Fitting a nanobody to a gamma-butyrobetaine hydroxylase-like domain

How do you grip a surface that mixes oily side chains, opposite charges and exposed backbone? That is the problem posed by this site on a gamma-butyrobetaine hydroxylase-like N-terminal domain-containing protein from Candidatus Lambdaproteobacteria. A short helix presents a tryptophan alongside an arginine and a glutamate, with strands and loops nearby. A binder has to cover the greasy parts without stranding polar groups away from water.

The target sequence: MARMPLQFRTKEVFYDGKVNILYQDGTLARFEYFSLRCACVCASCVDEVSGEKILDDSKVAKDIHPLDSAYVGNYGLRIHWSDGHDTGIYNFRWLRESFPHESEKVN

The starting nanobody, 116 residues long: QVQLVESGGGLVRTGGSLRLSCAASGSSIRNYVAKWYRQAPGLQREWIATINPFGEVTYASSVEGRFTGSRENEETVYLYLNNLEPEDTAVYYCEVILPNTPDYYWGQGTQVTVSS

In silico complex, binder last:
């Protein structure tokens, strides 16, 4: 199977008050913690059958933040959030393609 | 596990319109990104449009203003082709990118032929 194109592979993930994903083509995506927590599409946050959003954004603490994180293979990121939520995987390609306004070219 | 079927292609005269469909079948899928591409004989595959999970669409400059993407529901997306020209002749493909796995899927394509 061919490798994922460089624009969808990460060079670095880091945290400075936002989740920062630097892609190998030099694009940087920056996500506010609250926004990324609310964008989770795991089975606890979105109904698998109907597709209806289960997570009520108004119940997510405004000071939500990561406690820990881990890569899932080369394709995604799992975050253990301060509300105890850790069941979602954030696919790097999916993030980039779903939220193009959160990205910008950097050097 | 997931199969994509493009449809709606055909022969149309210059200035005509077509609606292409991309339907996912198999396991239920949700919150995916759909992308449309086309490939004319002897040319590289060209990106046309991206439809994010929320229904927002971005377009290549070559088709902006003439083509419109939309999401019908969780399993089906459309590409409306308007004001077609012979240069739009190609096989049109959709690609689906899932949020929770490394898997991505392509269909076999649907032929669009625009006659003068």
């Amino acid at each position: 199977m061919a490798r994922m194109p460089l624009q969808f592979r990460t060079k670095e993930v880091f945290y400075d008050g936002k989740v920062n994903i630097l892609y190998q083509d030099g694009t940087l995506a920056r996500f506010e913690y609250f926004s990324l927590r609310c964008a989770c599409v795991c089975a606890s946050c979105v109904d698998e059958v109907s597709g209806e959003k289960i997570l009520d954004d108004s119940k997510v603490a405004k000071d939500i933040h990561p406690l820990d994180s881990a890569y899932v293979g080369n394709y995604g990121l799992r975050i253990h959030w301060s509300d105890g939520h850790d069941t979602g995987i954030y696919n790097f390609r999916w993030l980039r393609e779903s939220f193009p306004h959160e990205s910008e070219k950097v050097n | 596990q997931v199969q994509l079927v493009e449809s709606g292609g055909g022969l149309v005269r210059t200035g005509g319109s077509l609606r292409l469909s991309c339907a996912a079948s198999g396991s239920s899928i949700r919150n995916y990104v759909a992308k449309w591409y086309r490939q004319a004989p002897g040319l590289q595959r060209e990106w046309i449009a991206t439809i994010n999970p929320f229904g927002e669409v971005t377009y290549a400059s070559s088709v902006e203003g003439r083509f419109t993407g939309s999401r019908e529901n969780e399993e089906t997306v459309y590409l409306y082709l308007n004001n077609l020209e012979p240069e739009d002749t190609a096989v049109y493909y959709c690609e689906v990118i899932l949020p929770n796995t490394p898997d991505y899927y392509w269909g076999q394509g649907t032929q669009v032929t625009v006659s003068s």

Every structure and binding change here comes from computation, and none is measured. Residues are numbered sequentially along each chain, without an antibody numbering scheme. All substitutions are in the nanobody, and each mutant is compared with the running best, initially the starting design.

Mutant 1. P102N replaces a CDR3 proline that rests against the target's Tyr75. Predicted affinity falls, and the model cannot place the mutant with confidence. Proline offers an aromatic ring a nonpolar surface and also restrains its own loop, so a flexible, polar asparagine may give up both benefits.

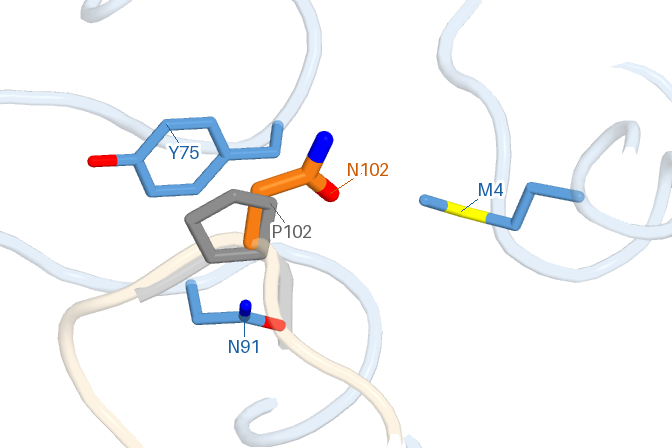
P102N near the target's Met4, Tyr75 and Asn91, with the old side chain gray, the new one orange and target residues blue. Dashes in these pictures mark polar contacts in a single prediction; a bond that most other predictions lack is treated as absent in the text.

Mutant 2. R30K/P99I alters CDR1 and CDR3. Arg30 hydrogen-bonds to the backbone of target Val49 and lies against Gly51, while Pro99 contacts target Val41 and Trp94 and makes a backbone-to-backbone hydrogen bond with Asn91. Predicted affinity falls sharply, leaving no reliable pose. Lysine keeps the charge but has fewer hydrogen-bond donors, and isoleucine lacks proline's backbone constraint. Either could be responsible.

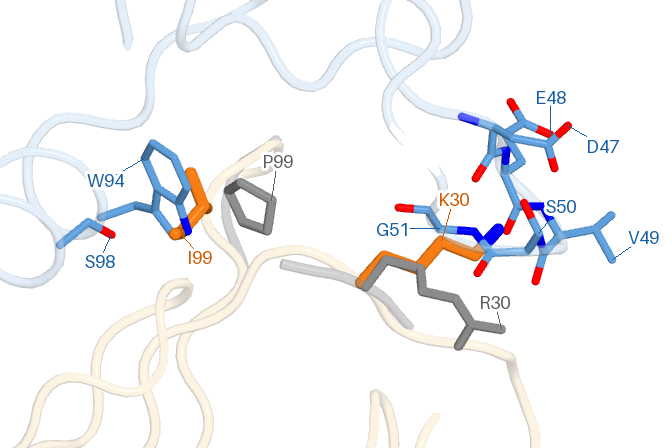
R30K/P99I laid onto the earlier design's pose, with target residues Asp47 to Gly51, Trp94 and Ser98.

Mutant 3. Y32E/E95P changes a CDR1 tyrosine that grazes the target's Trp94 and a CDR3 glutamate that forms a salt bridge with its Arg93. The result is a large fall in predicted affinity, with no trustworthy binding geometry. Trading an aromatic ring for a charge might unsettle CDR1, though this pair cannot separate that effect from the proline's.

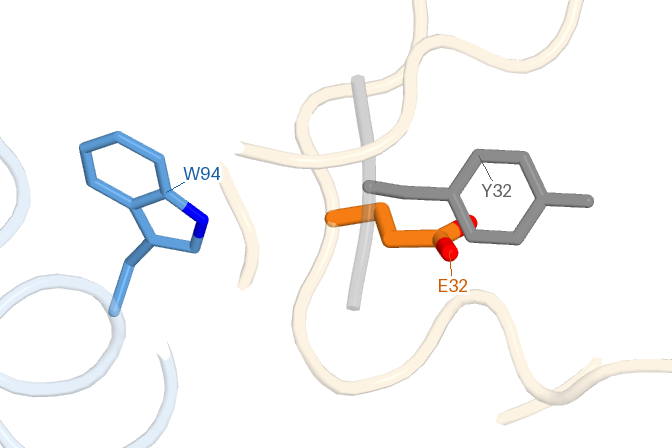
Y32E beside the target's Trp94.

Mutant 4. In T50F/P99S, the CDR2 threonine being replaced only brushes target Glu97, whereas Pro99 sits against target Val41 and Trp94 and bonds to the Asn91 backbone. Predicted affinity falls steeply, and the pose becomes uncertain. Phenylalanine may be too large for its spot, and serine offers little to a hydrophobic patch. Both mutants lacking Pro99 fare badly, but each carries another substitution.

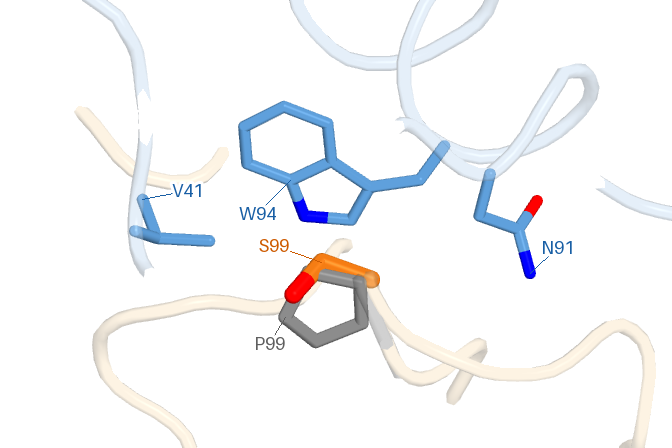
P99S laid onto the earlier design's pose, with the target's Val41, Asn91 and Trp94.

Mutant 5. P53M/N100F replaces a CDR2 proline nestled against target Trp94 and Ser98, plus a CDR3 asparagine at the fringe of target Val41, Tyr75 and Ile89. Predicted affinity falls a long way, and no dependable complex emerges. More hydrophobic bulk helps only where it fits, and either larger side chain could crowd the interface or reshape its loop.

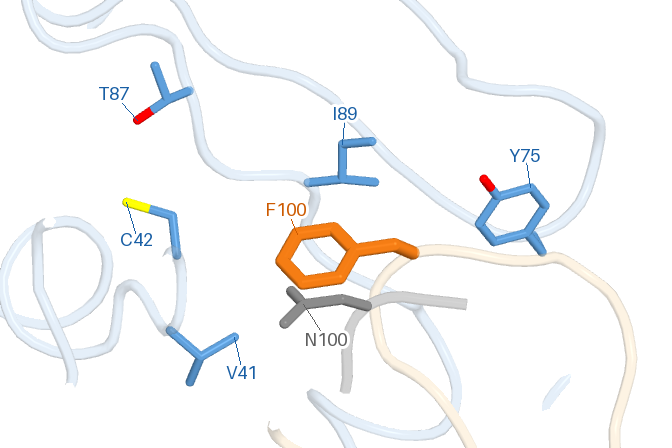
N100F among the target's Val41, Cys42, Tyr75, Thr87 and Ile89.

Mutant 6. F54D puts aspartate in place of the CDR2 phenylalanine that leans on the target's Phe99. Down goes predicted affinity, along with confidence in the pose. A carboxylate is costly to strip of water, so it is probably a poor neighbor for that nonpolar ring.

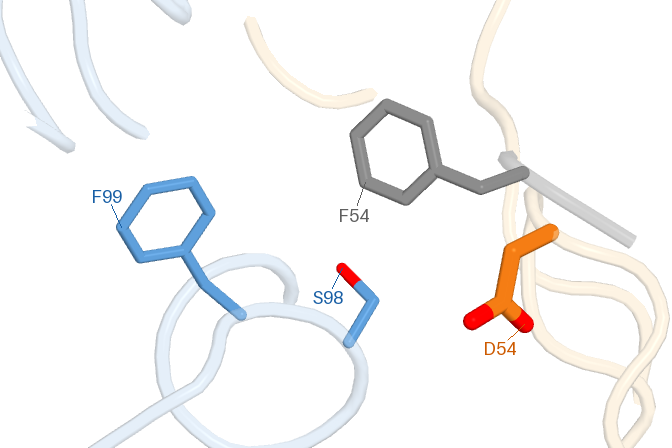
F54D with the target's Ser98 and Phe99.

Mutant 7. N52T/T101S makes two conservative substitutions. Asn52 in CDR2 touches target Ser98 and hydrogen-bonds to its backbone, and Thr101 in CDR3 bonds through its own backbone to target Asn91. Predicted affinity rises sharply, making this the running best. Ser101 keeps the backbone bond, while Thr52 stays against Ser98 but loses the hydrogen bond. The contacts do not explain the gain, and neither substitution can claim it alone.

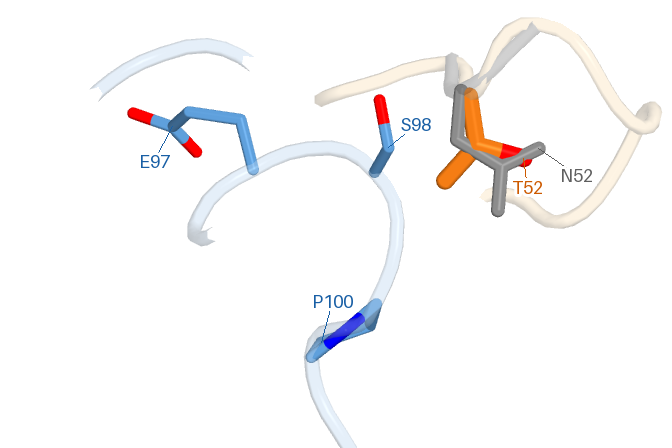
N52T near the target's Glu97, Ser98 and Pro100.

Mutant 8. S101G/P102I changes adjacent CDR3 residues, the serine whose backbone bonds to target Asn91 and the proline against target Tyr75. Predicted affinity falls heavily, and the model finds no convincing placement. Glycine could in principle make the same bond, but adding it while removing a proline probably loosens the loop that presents that backbone.

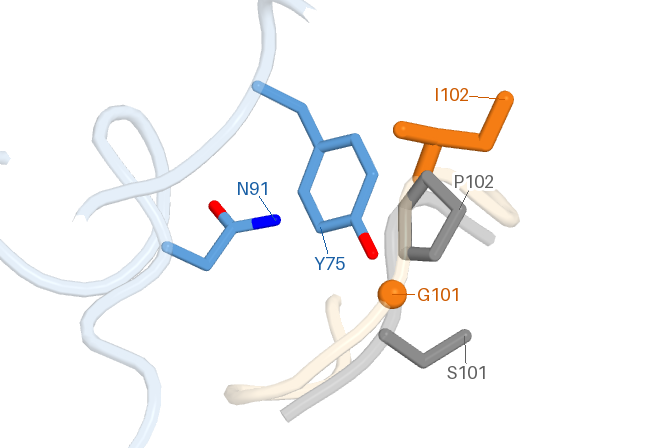
S101G/P102I with the target's Tyr75 and Asn91.

Mutant 9. V33H/P102L replaces the CDR1 valine tucked against target Trp94, Glu97 and Ser98, together with the proline beside target Tyr75. A large fall in predicted affinity follows, with the pose unresolved. Histidine may be too bulky and polar for valine's place on the helix. Asparagine, isoleucine and leucine at position 102 have now all accompanied losses, although only asparagine was tested alone.

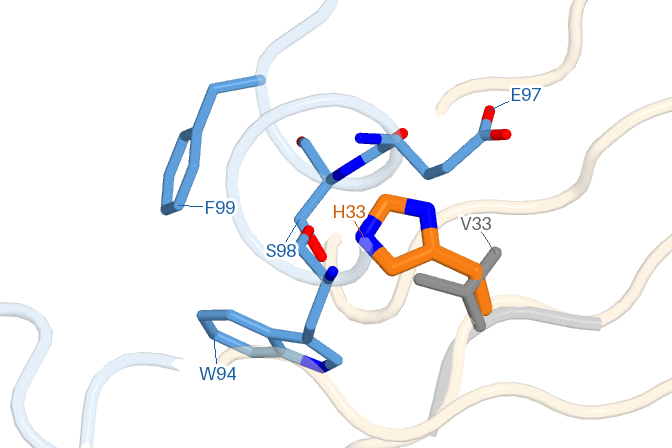
V33H laid onto the earlier design's pose, with the target's Trp94, Glu97, Ser98 and Phe99.

Mutant 10. T52S removes a single methyl group from the threonine that meets target Ser98. Predicted affinity falls markedly. Ser52 still contacts Ser98, but the binder's Glu56 no longer lies against target His101, and its Asn100 gains a backbone hydrogen bond to target Tyr75. Threonine's branched shape may fill space or steady CDR2, which would also fit the earlier gain when it replaced asparagine.

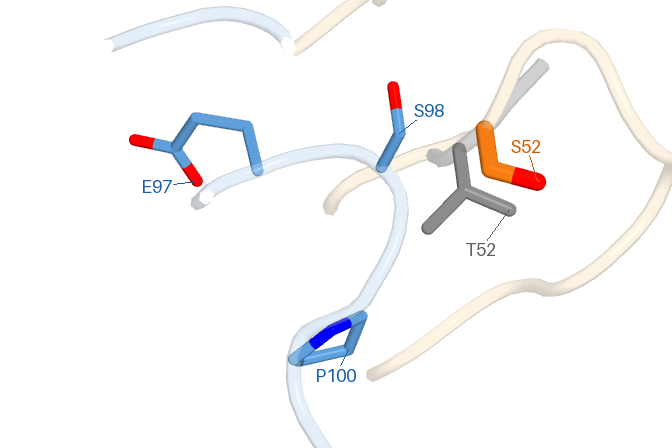
T52S near the target's Glu97, Ser98 and Pro100.

Mutant 11. R30A/I97M shortens the arginine that bonds to the backbone of target Val49 and swaps the CDR3 isoleucine lying across target Arg93 and Trp94. Predicted affinity falls. Ala30 merely skims target Asp47, Glu48 and Gly51, while Met97 keeps isoleucine's partners and also reaches Glu97. The lost hydrogen bond is a plausible cost, but so is methionine's greater flexibility.

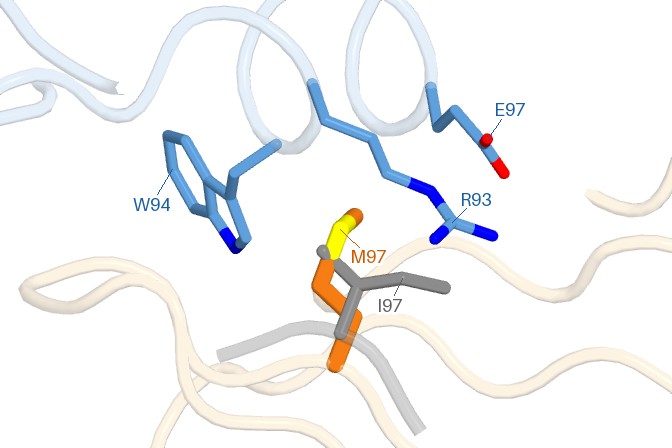
I97M against the target's Arg93, Trp94 and Glu97.

Mutant 12. Y104Q replaces a CDR3 tyrosine in glancing contact with target Ala2 and Arg93. Predicted affinity rises, and the mutant becomes the running best. Gln104 touches the same residues just as lightly, so the contacts offer no clear explanation. A slimmer polar side chain may simply sit more comfortably beside the arginine.

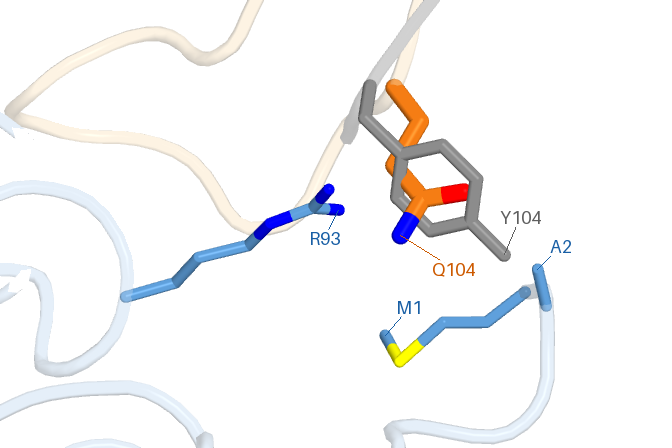
Y104Q near the target's Met1, Ala2 and Arg93.

Mutant 13. E56Y exchanges a CDR2 glutamate that lies against target His101 and hydrogen-bonds to it. The fall in predicted affinity is large. Tyr56 makes only faint contact with target Ser98 and His101. Elsewhere, the binder's Pro53 leaves Ser98, its Phe54 meets target Trp94, and its Asn100 gains a backbone bond to target Tyr75. The carboxylate likely suits histidine in a way the bulkier phenol cannot match.

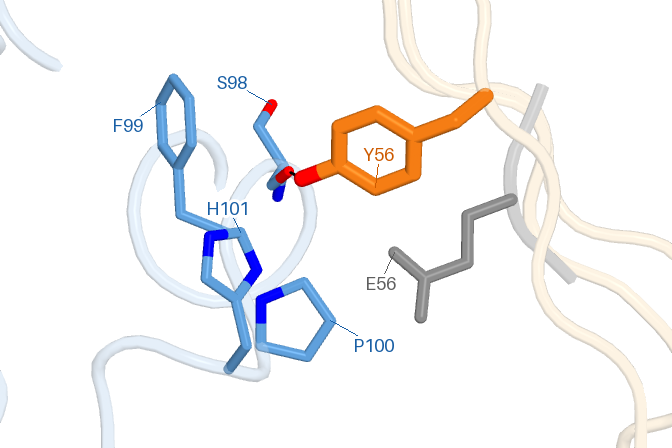
E56Y beside target residues Ser98 to His101.

Mutant 14. A34V/V57T changes one residue in CDR1 and one in CDR2, neither in steady contact with the target. Predicted affinity rises, and both substitutions join the running best. The new side chains also stay out of the interface, yet their surroundings shift. The binder's Ser28 now touches target Ser50 and bonds to its backbone, and its Asn31 bonds to the backbone of target Gly51. Meanwhile its Pro53 and Glu56 lose their packing against target Ser98 and His101, respectively. The benefit is probably indirect, through loop positioning, and could come from either substitution.

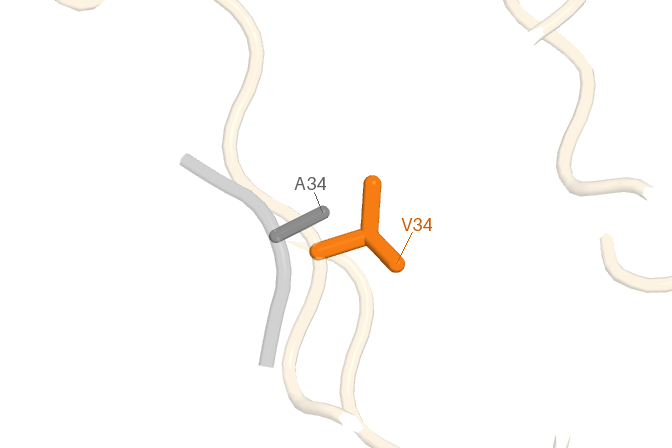
A34V, with no target residue close enough to be drawn.

Mutant 15. F54V/E95P removes the phenylalanine, which by now contacts target Trp94, Ser98 and Phe99, and the glutamate paired with target Arg93. Predicted affinity is about unchanged, so the running best stays. Neither new residue holds a steady target contact. The binder's Pro53 regains target Ser98, while its Val33 loses Trp94. Apparently both the ring and the salt bridge are dispensable in this background. That suggests F54D suffered from the charge it introduced, and it casts suspicion on Y32E in mutant 3, though those were tested on a different design.

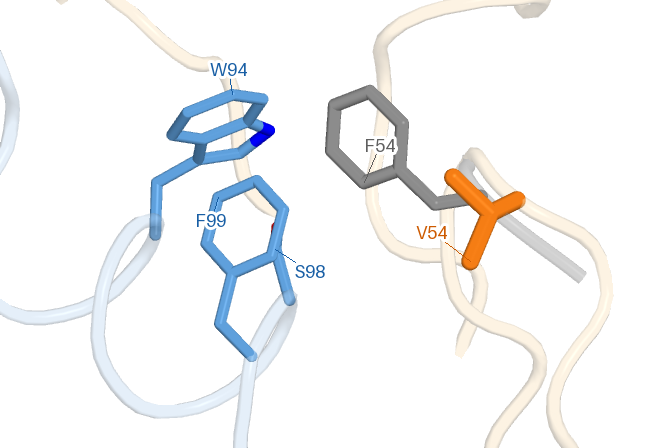
F54V with the target's Trp94, Ser98 and Phe99.

Mutant 16. N31M replaces a CDR1 asparagine that touches target Val41, bonds to the Gly51 backbone and uses its own backbone to bond to Trp94. Predicted affinity holds roughly level, and the substitution is not kept. Met31 gives up the Gly51 bond, keeps the rest and adds packing against Trp94. The binder's Ser28 trades its bond to target Ser50 for one to Glu48, and its Asn100 loses a bond to the Val41 backbone. Added nonpolar contact may roughly offset the lost polar bonds.

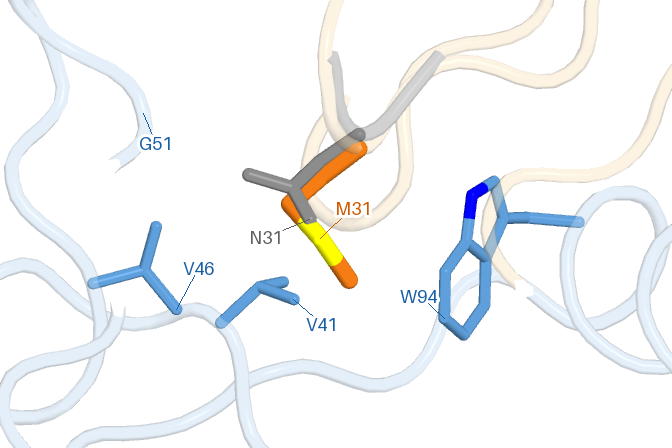
N31M among the target's Val41, Val46, Gly51 and Trp94.

The best design overall is mutant 14, which carries A34V/N52T/V57T/T101S/Y104Q and has a confidently modelled interface and far higher predicted affinity than the start.

Its sequence: QVQLVESGGGLVRTGGSLRLSCAASGSSIRNYVVKWYRQAPGLQREWIATITPFGETTYASSVEGRFTGSRENEETVYLYLNNLEPEDTAVYYCEVILPNSPDQYWGQGTQVTVSS

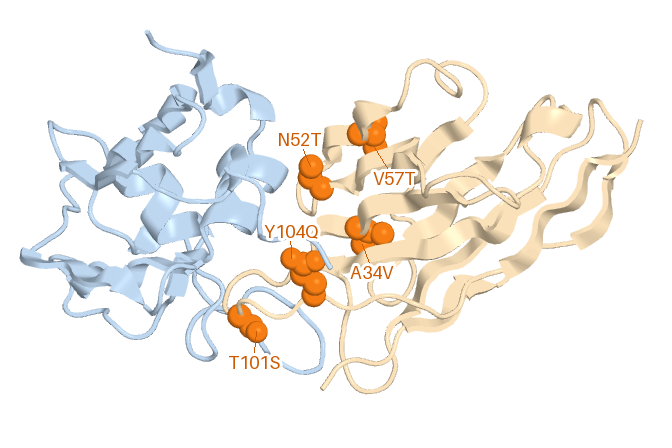
The final complex, with the target pale blue, the binder pale orange and side chains that differ from the start as orange spheres.

So what does this target want? The predictions favor compact nonpolar side chains around its Trp94, supplied by the binder's Val33, Pro53, Ile97 and Pro99. They also favor a well-restrained CDR3, with the backbone of Leu98, Pro99 and Ser101 bonding to target Asn91, and Pro102 against target Tyr75. Much of that evidence comes from paired substitutions. The clearest single preferences, besides Pro102, are threonine over serine at position 52 by target Ser98, glutamate over tyrosine at 56 by target His101, and glutamine over tyrosine at 104, which hydrogen-bonds to target Arg93 in the final model.

Around that core, the binder's Lys35 pairs with target Glu97, though it was never varied, and its Ser28 and Arg30 meet the target loop from Val49 to Gly51. Position 31 accepts asparagine or methionine, and Phe54 and Glu95 can be replaced together at little predicted cost. The predictions argue against an acidic residue at 54, against replacing the interface prolines, and against adding bulk simply to gain contact. They also reward small changes just outside the interface, as at positions 34 and 57 together.